A protein surface that mixes charged and greasy side chains poses an awkward problem: a binder has to cover the nonpolar parts without stranding a charge away from water. The site here belonged to an IrrE N-terminal-like domain-containing protein from Candidatus Saccharibacteria. Its helices carried many acidic residues, with arginine and histidine among them, beside strands and loops rich in small or nonpolar residues.

The target sequence: MAKTSWLIEQLKASKDNPLNFTKGTTFGWDYSTHTVTYDPSRRKCDAYLLHEVGHAILGHQGYQTDTQLLEMERAAWDKARELADMYQIIIDDSDIEESLDTYRDWLHSRSLCPHCNSTGLQAASNHYRCAACQHEWRVNEARTCALRRYSTKKRSR

The starting design, a 65-residue minibinder with two helices: NFFMSSRERRIYNRASAEARRELRKQIYREILDEFLKAAKKALKKGDMTPEEFRDYFIQAAILAA

Nothing was tested at the bench, so all structures and binding effects here are computed. In each round, a script made one or more swaps in the incumbent, the best binder so far.

## Round 1: Gln59Thr

Gln59Thr was predicted to bind more weakly. From the binder's second helix, Gln59 had rested against the target's Thr67 and Leu121 and hydrogen-bonded to the backbone of Gln122. The variant had no reliable pose, but threonine is shorter and probably could not reach that backbone.

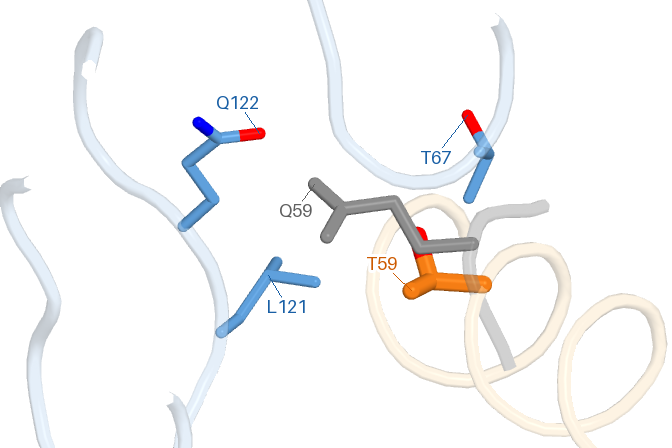
Gln59Thr beside Thr67, Leu121 and Gln122, with the old side chain gray, the new one orange and target residues blue. Only one of the repeated predictions is pictured each time, with dashes for its possible hydrogen bonds; the description keeps to bonds found in a majority of the models.

## Round 2: Tyr28Asp

Tyr28Asp brought a large predicted loss. On the first helix, Tyr28 had hydrogen-bonded to the target's Asp105 and leaned on His108. No dependable complex emerged with aspartate, which plausibly sacrificed the ring's packing while bringing negative charge toward an acidic surface.

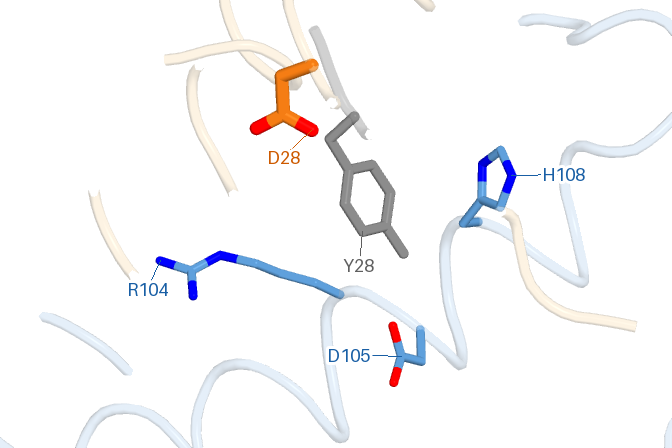
Tyr28Asp with the target's Arg104, Asp105 and His108.

## Round 3: Arg24His/Tyr56Trp

With Arg24His/Tyr56Trp, predicted affinity was lower. Arg24 had formed salt bridges to the target's Asp101 and Asp105, while Tyr56 lay against its Leu121. Histidine is shorter than arginine and mostly neutral, and tryptophan needs more room than tyrosine. The variant could not be placed with confidence, and either swap might have been responsible.

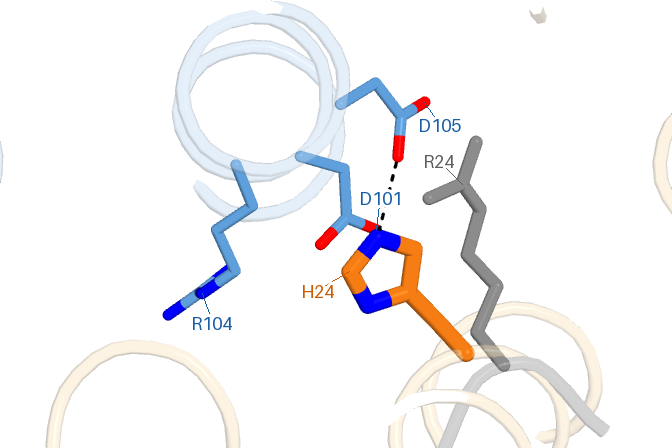
Arg24His near the target's Asp101, Arg104 and Asp105.

## Round 4: Tyr28Arg/Ala38Ser

Tyr28Arg/Ala38Ser was predicted to bind more tightly and became the incumbent. Position 28 traded its contacts with the target's Asp105 and His108 for a salt bridge to Asp101 and packing against Arg104, despite their like charges. Ser38 sat against the target's Ala131 and Ala132, as alanine had.

Elsewhere, the binder's Leu63 met the target's Thr67, and the backbone of Ala65 hydrogen-bonded to the target's Arg74. The new salt bridge was an appealing explanation, though neither swap was tested alone.

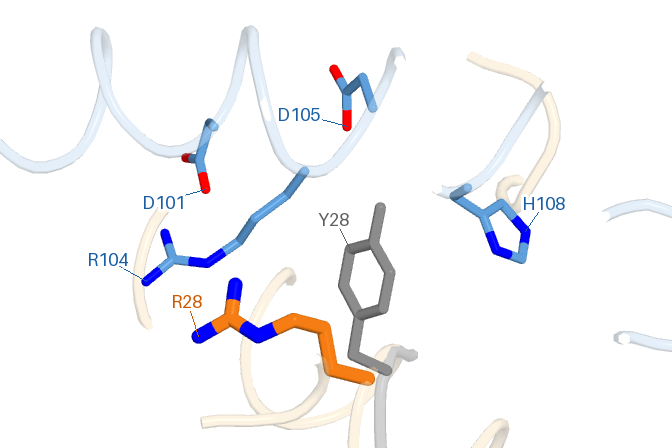
Tyr28Arg among the target's Asp101, Arg104, Asp105 and His108.

## Round 5: Phe3Tyr/Leu63Gln

Phe3Tyr/Leu63Gln was computed to be strongly unfavorable. Phe3, in the binder's opening loop, had covered the target's Asp105 and His108, and Leu63, near the end of the second helix, had touched its Asp66 and Thr67. Both swaps added polar groups that may have been costly to bury, although no trustworthy pose was available to show it.

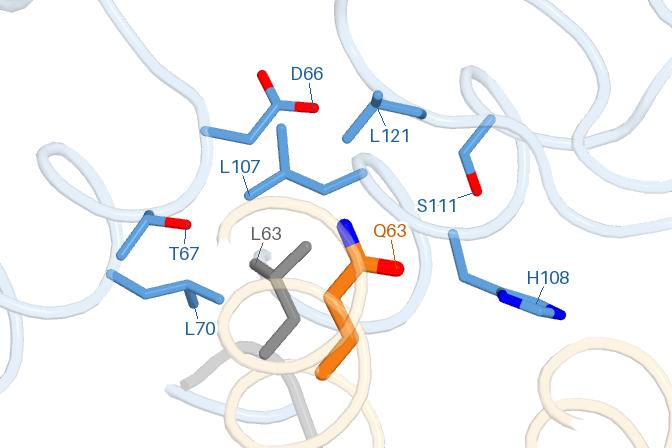
Leu63Gln with target residues including Asp66, Thr67, Leu70 and Leu107.

## Round 6: Arg28Gln/Leu63Trp/Ala65Tyr

Predicted binding was reduced by Arg28Gln/Leu63Trp/Ala65Tyr. Neutral Gln28 lost the salt bridge to the target's Asp101 and found no lasting partner. Trp63 left the target's Asp66 and Thr67 for Arg104 and His108. Terminal Tyr65 kept its backbone hydrogen bond to the target's Arg74, added one to Arg104 and spread over Leu70, Glu71 and Arg74.

The binder shifted, gaining contacts through Arg9 and Tyr12 while losing packing at Phe2, Arg21 and Arg24. The new aromatic contacts apparently did not make up for what was given up.

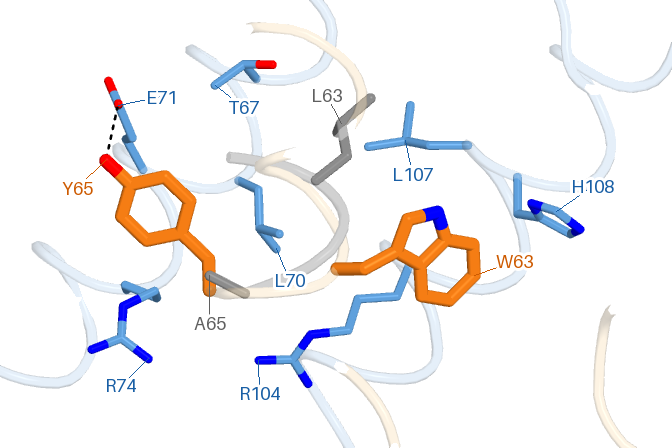
Ala65Tyr and Leu63Trp near the target's Leu70, Glu71, Arg74, Arg104 and His108.

## Round 7: Phe2Tyr/Arg24Lys/Leu63Asn

For Phe2Tyr/Arg24Lys/Leu63Asn, predicted affinity was far lower. Phe2 had rested on the target's Ser109 and Leu112, Arg24 had bridged its Asp101 and Asp105, and Leu63 had met its Asp66 and Thr67. Lysine keeps the charge but lacks arginine's broad hydrogen-bonding group, and the other swaps added polarity. With the pose unresolved, the cause stayed open.

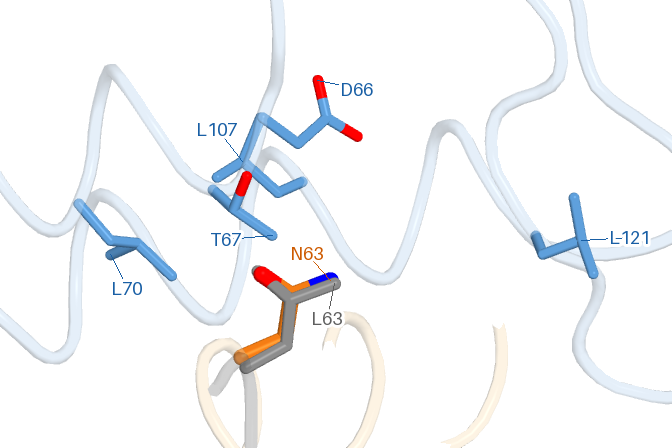
Leu63Asn beside the target's Asp66, Thr67, Leu70, Leu107 and Leu121.

## Round 8: Asn1Ile/Phe2Arg/Asp47His

Asn1Ile/Phe2Arg/Asp47His gave a predicted loss. Ile1 could not reproduce asparagine's hydrogen bond to the target's Asp105, and Arg2 abandoned the packing on Ser109 and Leu112. In the loop between the binder's helices, His47 still touched the target's Gln134 but lost a backbone hydrogen bond to Arg129.

The pose moved too, with the binder's Gln59 switching from the backbone of the target's Gln122 to that of Gly120. No single swap could be blamed.

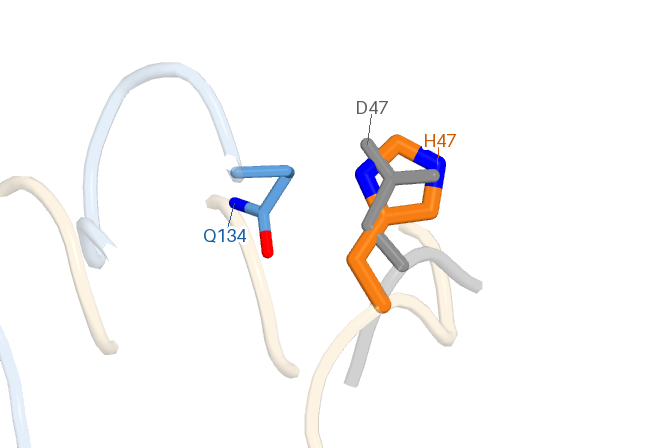
Asp47His next to the target's Gln134.

## Round 9: Phe3Leu/Arg28Gln

Phe3Leu/Arg28Gln was predicted to bind much more weakly. Leucine replaced the ring that had lain over the target's Asp105 and His108, and glutamine removed the charge paired with Asp101. No convincing pose remained. Gln28 had now featured in two predicted losses, which suggested that the charge mattered, though other swaps accompanied it each time.

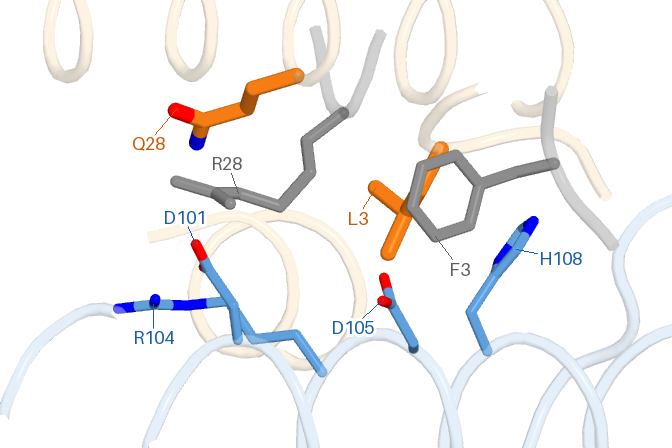
Phe3Leu and Arg28Gln with the target's Asp101, Arg104, Asp105 and His108.

## Round 10: Ile62Thr

Ile62Thr was computed to be unfavorable. On the second helix, Ile62 had packed against the target's Thr67 and Glu71, whereas threonine reached only Thr67. The binder's Leu63 also lost its hold on that threonine, and Ala65 its hydrogen bond to the target's Arg74. A smaller, more polar side chain seemed to loosen this whole end of the helix.

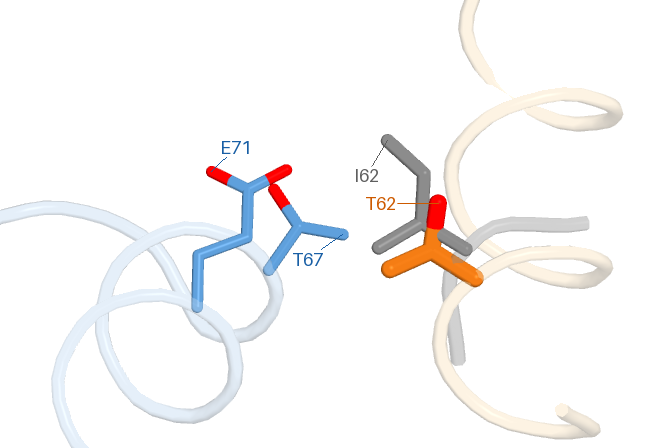
Ile62Thr facing the target's Thr67 and Glu71.

## Round 11: Arg28Pro

Predicted binding was sharply reduced by Arg28Pro. Arginine had paired with the target's Asp101 and lain along Arg104, and the variant had no credible pose. Proline offers neither charge nor reach, and because it lacks a backbone NH, it probably disturbed the first helix as well.

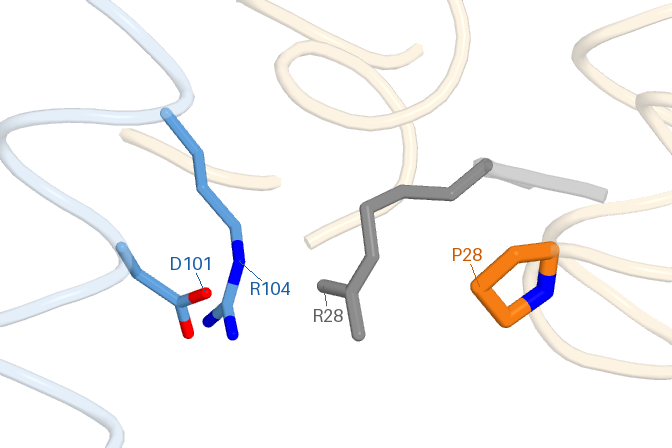
Arg28Pro, laid onto the earlier design's pose, near the target's Asp101 and Arg104.

## Round 12: Phe2Glu/Tyr56His/Leu63Val

A large predicted loss followed Phe2Glu/Tyr56His/Leu63Val. The original side chains had all supplied packing: Phe2 on the target's Ser109 and Leu112, Tyr56 on Leu121, and Leu63 on Asp66 and Thr67. Each replacement was smaller, and glutamate added negative charge. Reduced nonpolar coverage was a reasonable guess, but the pose was too uncertain to confirm it.

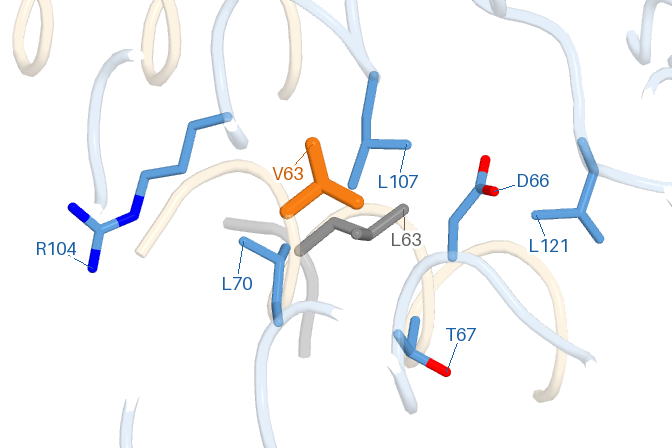
Leu63Val among target residues including Asp66, Thr67, Leu70 and Leu107.

## Round 13: Asn1Gln/Phe35Gly/Leu63Phe

Predicted affinity was higher with Asn1Gln/Phe35Gly/Leu63Phe, and all three swaps were carried forward. Gln1 only grazed the target's Asp105, to which asparagine had hydrogen-bonded. Gly35, on the first helix, gave up phenylalanine's packing on the target's Leu121 and Ala131. Phe63 moved from the target's Asp66 and Thr67 to Arg104 and His108.

Other binder residues took over the vacated surface: Met48 met the target's Ala131, Glu52 met Leu121, and Tyr56 hydrogen-bonded to Thr119. Removing a bulky ring may have let them settle closer. Phe63 may have helped too, but Trp63 had reached the same partners within a predicted loss, so those contacts were no guarantee.

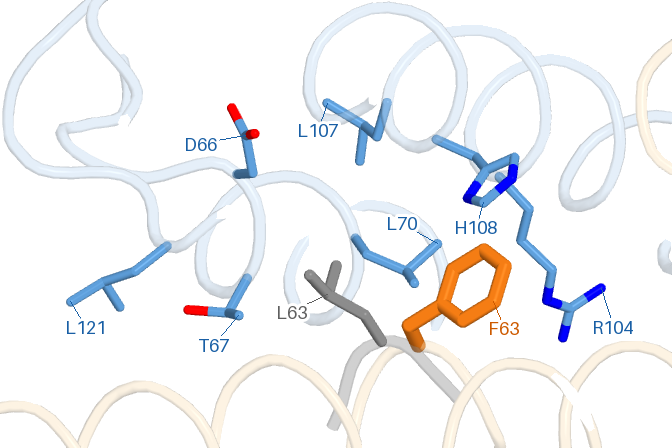
Leu63Phe with target residues including Asp66, Thr67, Leu70, Arg104 and His108.

## Round 14: Ala39Phe

The Ala39Phe variant was predicted to bind more weakly. Alanine, on the first helix, had only brushed the target's Ala131, while phenylalanine pressed against Gly120, Leu121 and Ala131. The binder shifted, gaining salt bridges through Lys25 and Arg28 but losing packing at Phe2 and Phe3. Bulk had returned to the patch that Phe35 vacated, and it may have forced a poorer overall fit.

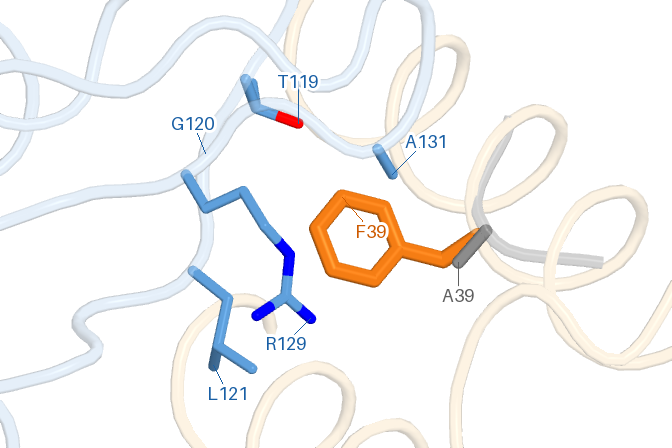
Ala39Phe against the target's Thr119, Gly120, Leu121, Arg129 and Ala131.

## Round 15: Met4Leu

Met4Leu produced a predicted gain and became the new incumbent. Neither side chain at this loop position held a steady contact with the target, so local contacts did not explain the result. The pose did change: the binder's Arg21 moved from the target's Glu97 to a salt bridge with Asp101, and its Lys25 paired with Glu97. Meanwhile, Phe2 and Phe3 lost their packing on the target's Asp105 and His108.

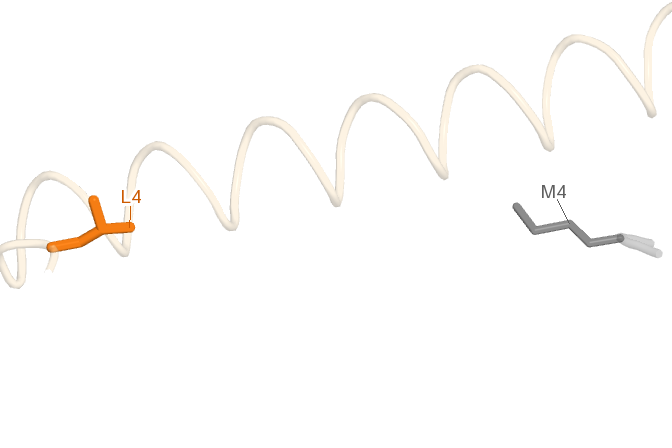
Met4Leu, with the old binder laid onto the new pose and no target residue close enough to draw.

## Round 16: Ile31Asn

With Ile31Asn, predicted binding was essentially unchanged, and the incumbent stayed. Ile31, on the first helix, had packed against the target's His108. Asparagine kept that contact and added hydrogen bonds to His108, Thr119 and the backbone of Asn117, while the binder's Lys25 lost its salt bridge to the target's Glu97. The new bonds may merely have repaid that loss and the cost of taking an amide out of water.

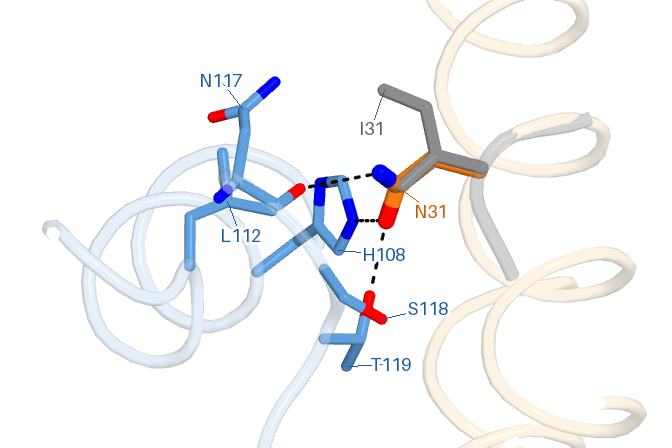
Ile31Asn near the target's His108, Leu112, Asn117, Ser118 and Thr119.

## Round 17: Asp47Leu

Asp47Leu lowered predicted affinity. In the connecting loop, aspartate had only skimmed the target's Arg129 and Gln134. Leucine packed against Gln134, but the distant salt bridge between the binder's Lys25 and the target's Glu97 disappeared. Aspartate may have shaped the loop or offered a mild attraction to Arg129, roles that neither leucine nor the earlier histidine would readily fill.

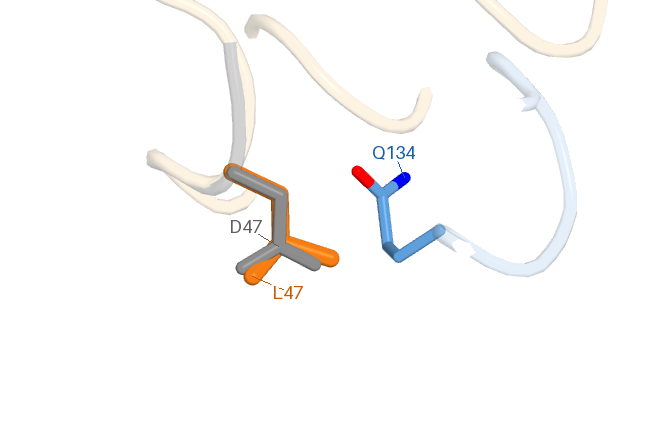
Asp47Leu beside the target's Gln134.

## Round 18: Asp47Leu/Thr49Ser

Asp47Leu/Thr49Ser was also computed to be unfavorable. Leu47 again packed on the target's Gln134, and position 49, in the same loop, had no persistent target contact as threonine or serine. Trimming that methyl group did not rescue the leucine swap.

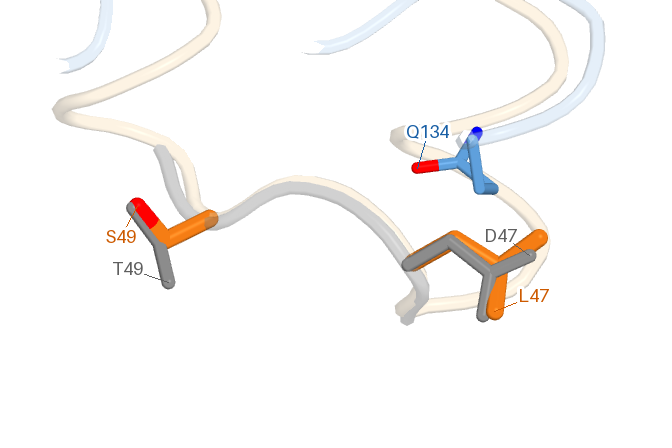
Asp47Leu and Thr49Ser with the target's Gln134.

## What the predictions favor

The best design came from round 15 and carried Asn1Gln/Met4Leu/Tyr28Arg/Phe35Gly/Ala38Ser/Leu63Phe. It was predicted to bind far more tightly than the starting design, with a confidently modelled interface.

Its sequence: QFFLSSRERRIYNRASAEARRELRKQIRREILDEGLKSAKKALKKGDMTPEEFRDYFIQAAIFAA

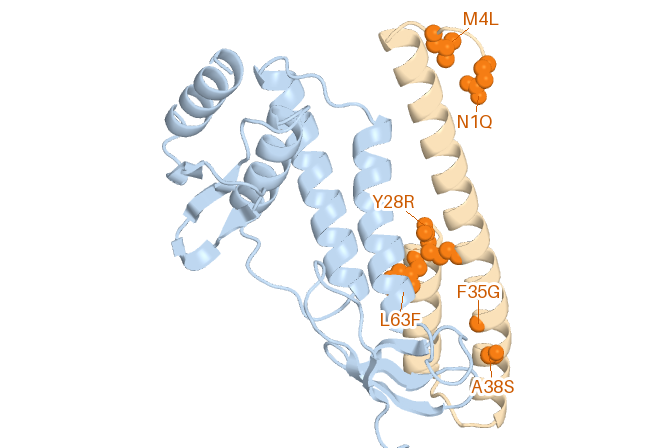
The final complex, with the target pale blue, the binder pale orange and side chains that differ from the start as orange spheres.

Along the first helix, the predictions favor long, positively charged side chains. The binder's Arg21, Arg24, Lys25 and Arg28 together paired with the target's Glu97, Asp101 and Asp105, and its Arg14 reached Asp95. Farther along, the binder's Ile31 and Leu32 covered the target's His108, with asparagine an even trade at 31.

Around the target's Leu121 and Ala131, the preferred arrangement was small residues at binder positions 35, 38 and 39, with Met48, Glu52 and Tyr56 doing most of the packing. The binder's Glu52 also paired with the target's Arg129, while Tyr56 and the long amide of Gln59 hydrogen-bonded to the target's backbone. At the end of the second helix, sizeable nonpolar side chains fared best: Ile62 against the target's Thr67 and Leu70, and Phe63 against Asp66, Leu70, Leu107 and His108.

The clearest things to avoid, by these predictions, are aspartate or proline at 28, threonine at 59 or 62, phenylalanine at 39 and leucine at 47. Replacing Arg24 or Tyr56, or putting a small or polar residue at 63, also looked unfavorable, though only in combination with other swaps. Overall, the predictions favor positive charge facing the acidic helix and close packing without crowding beside it.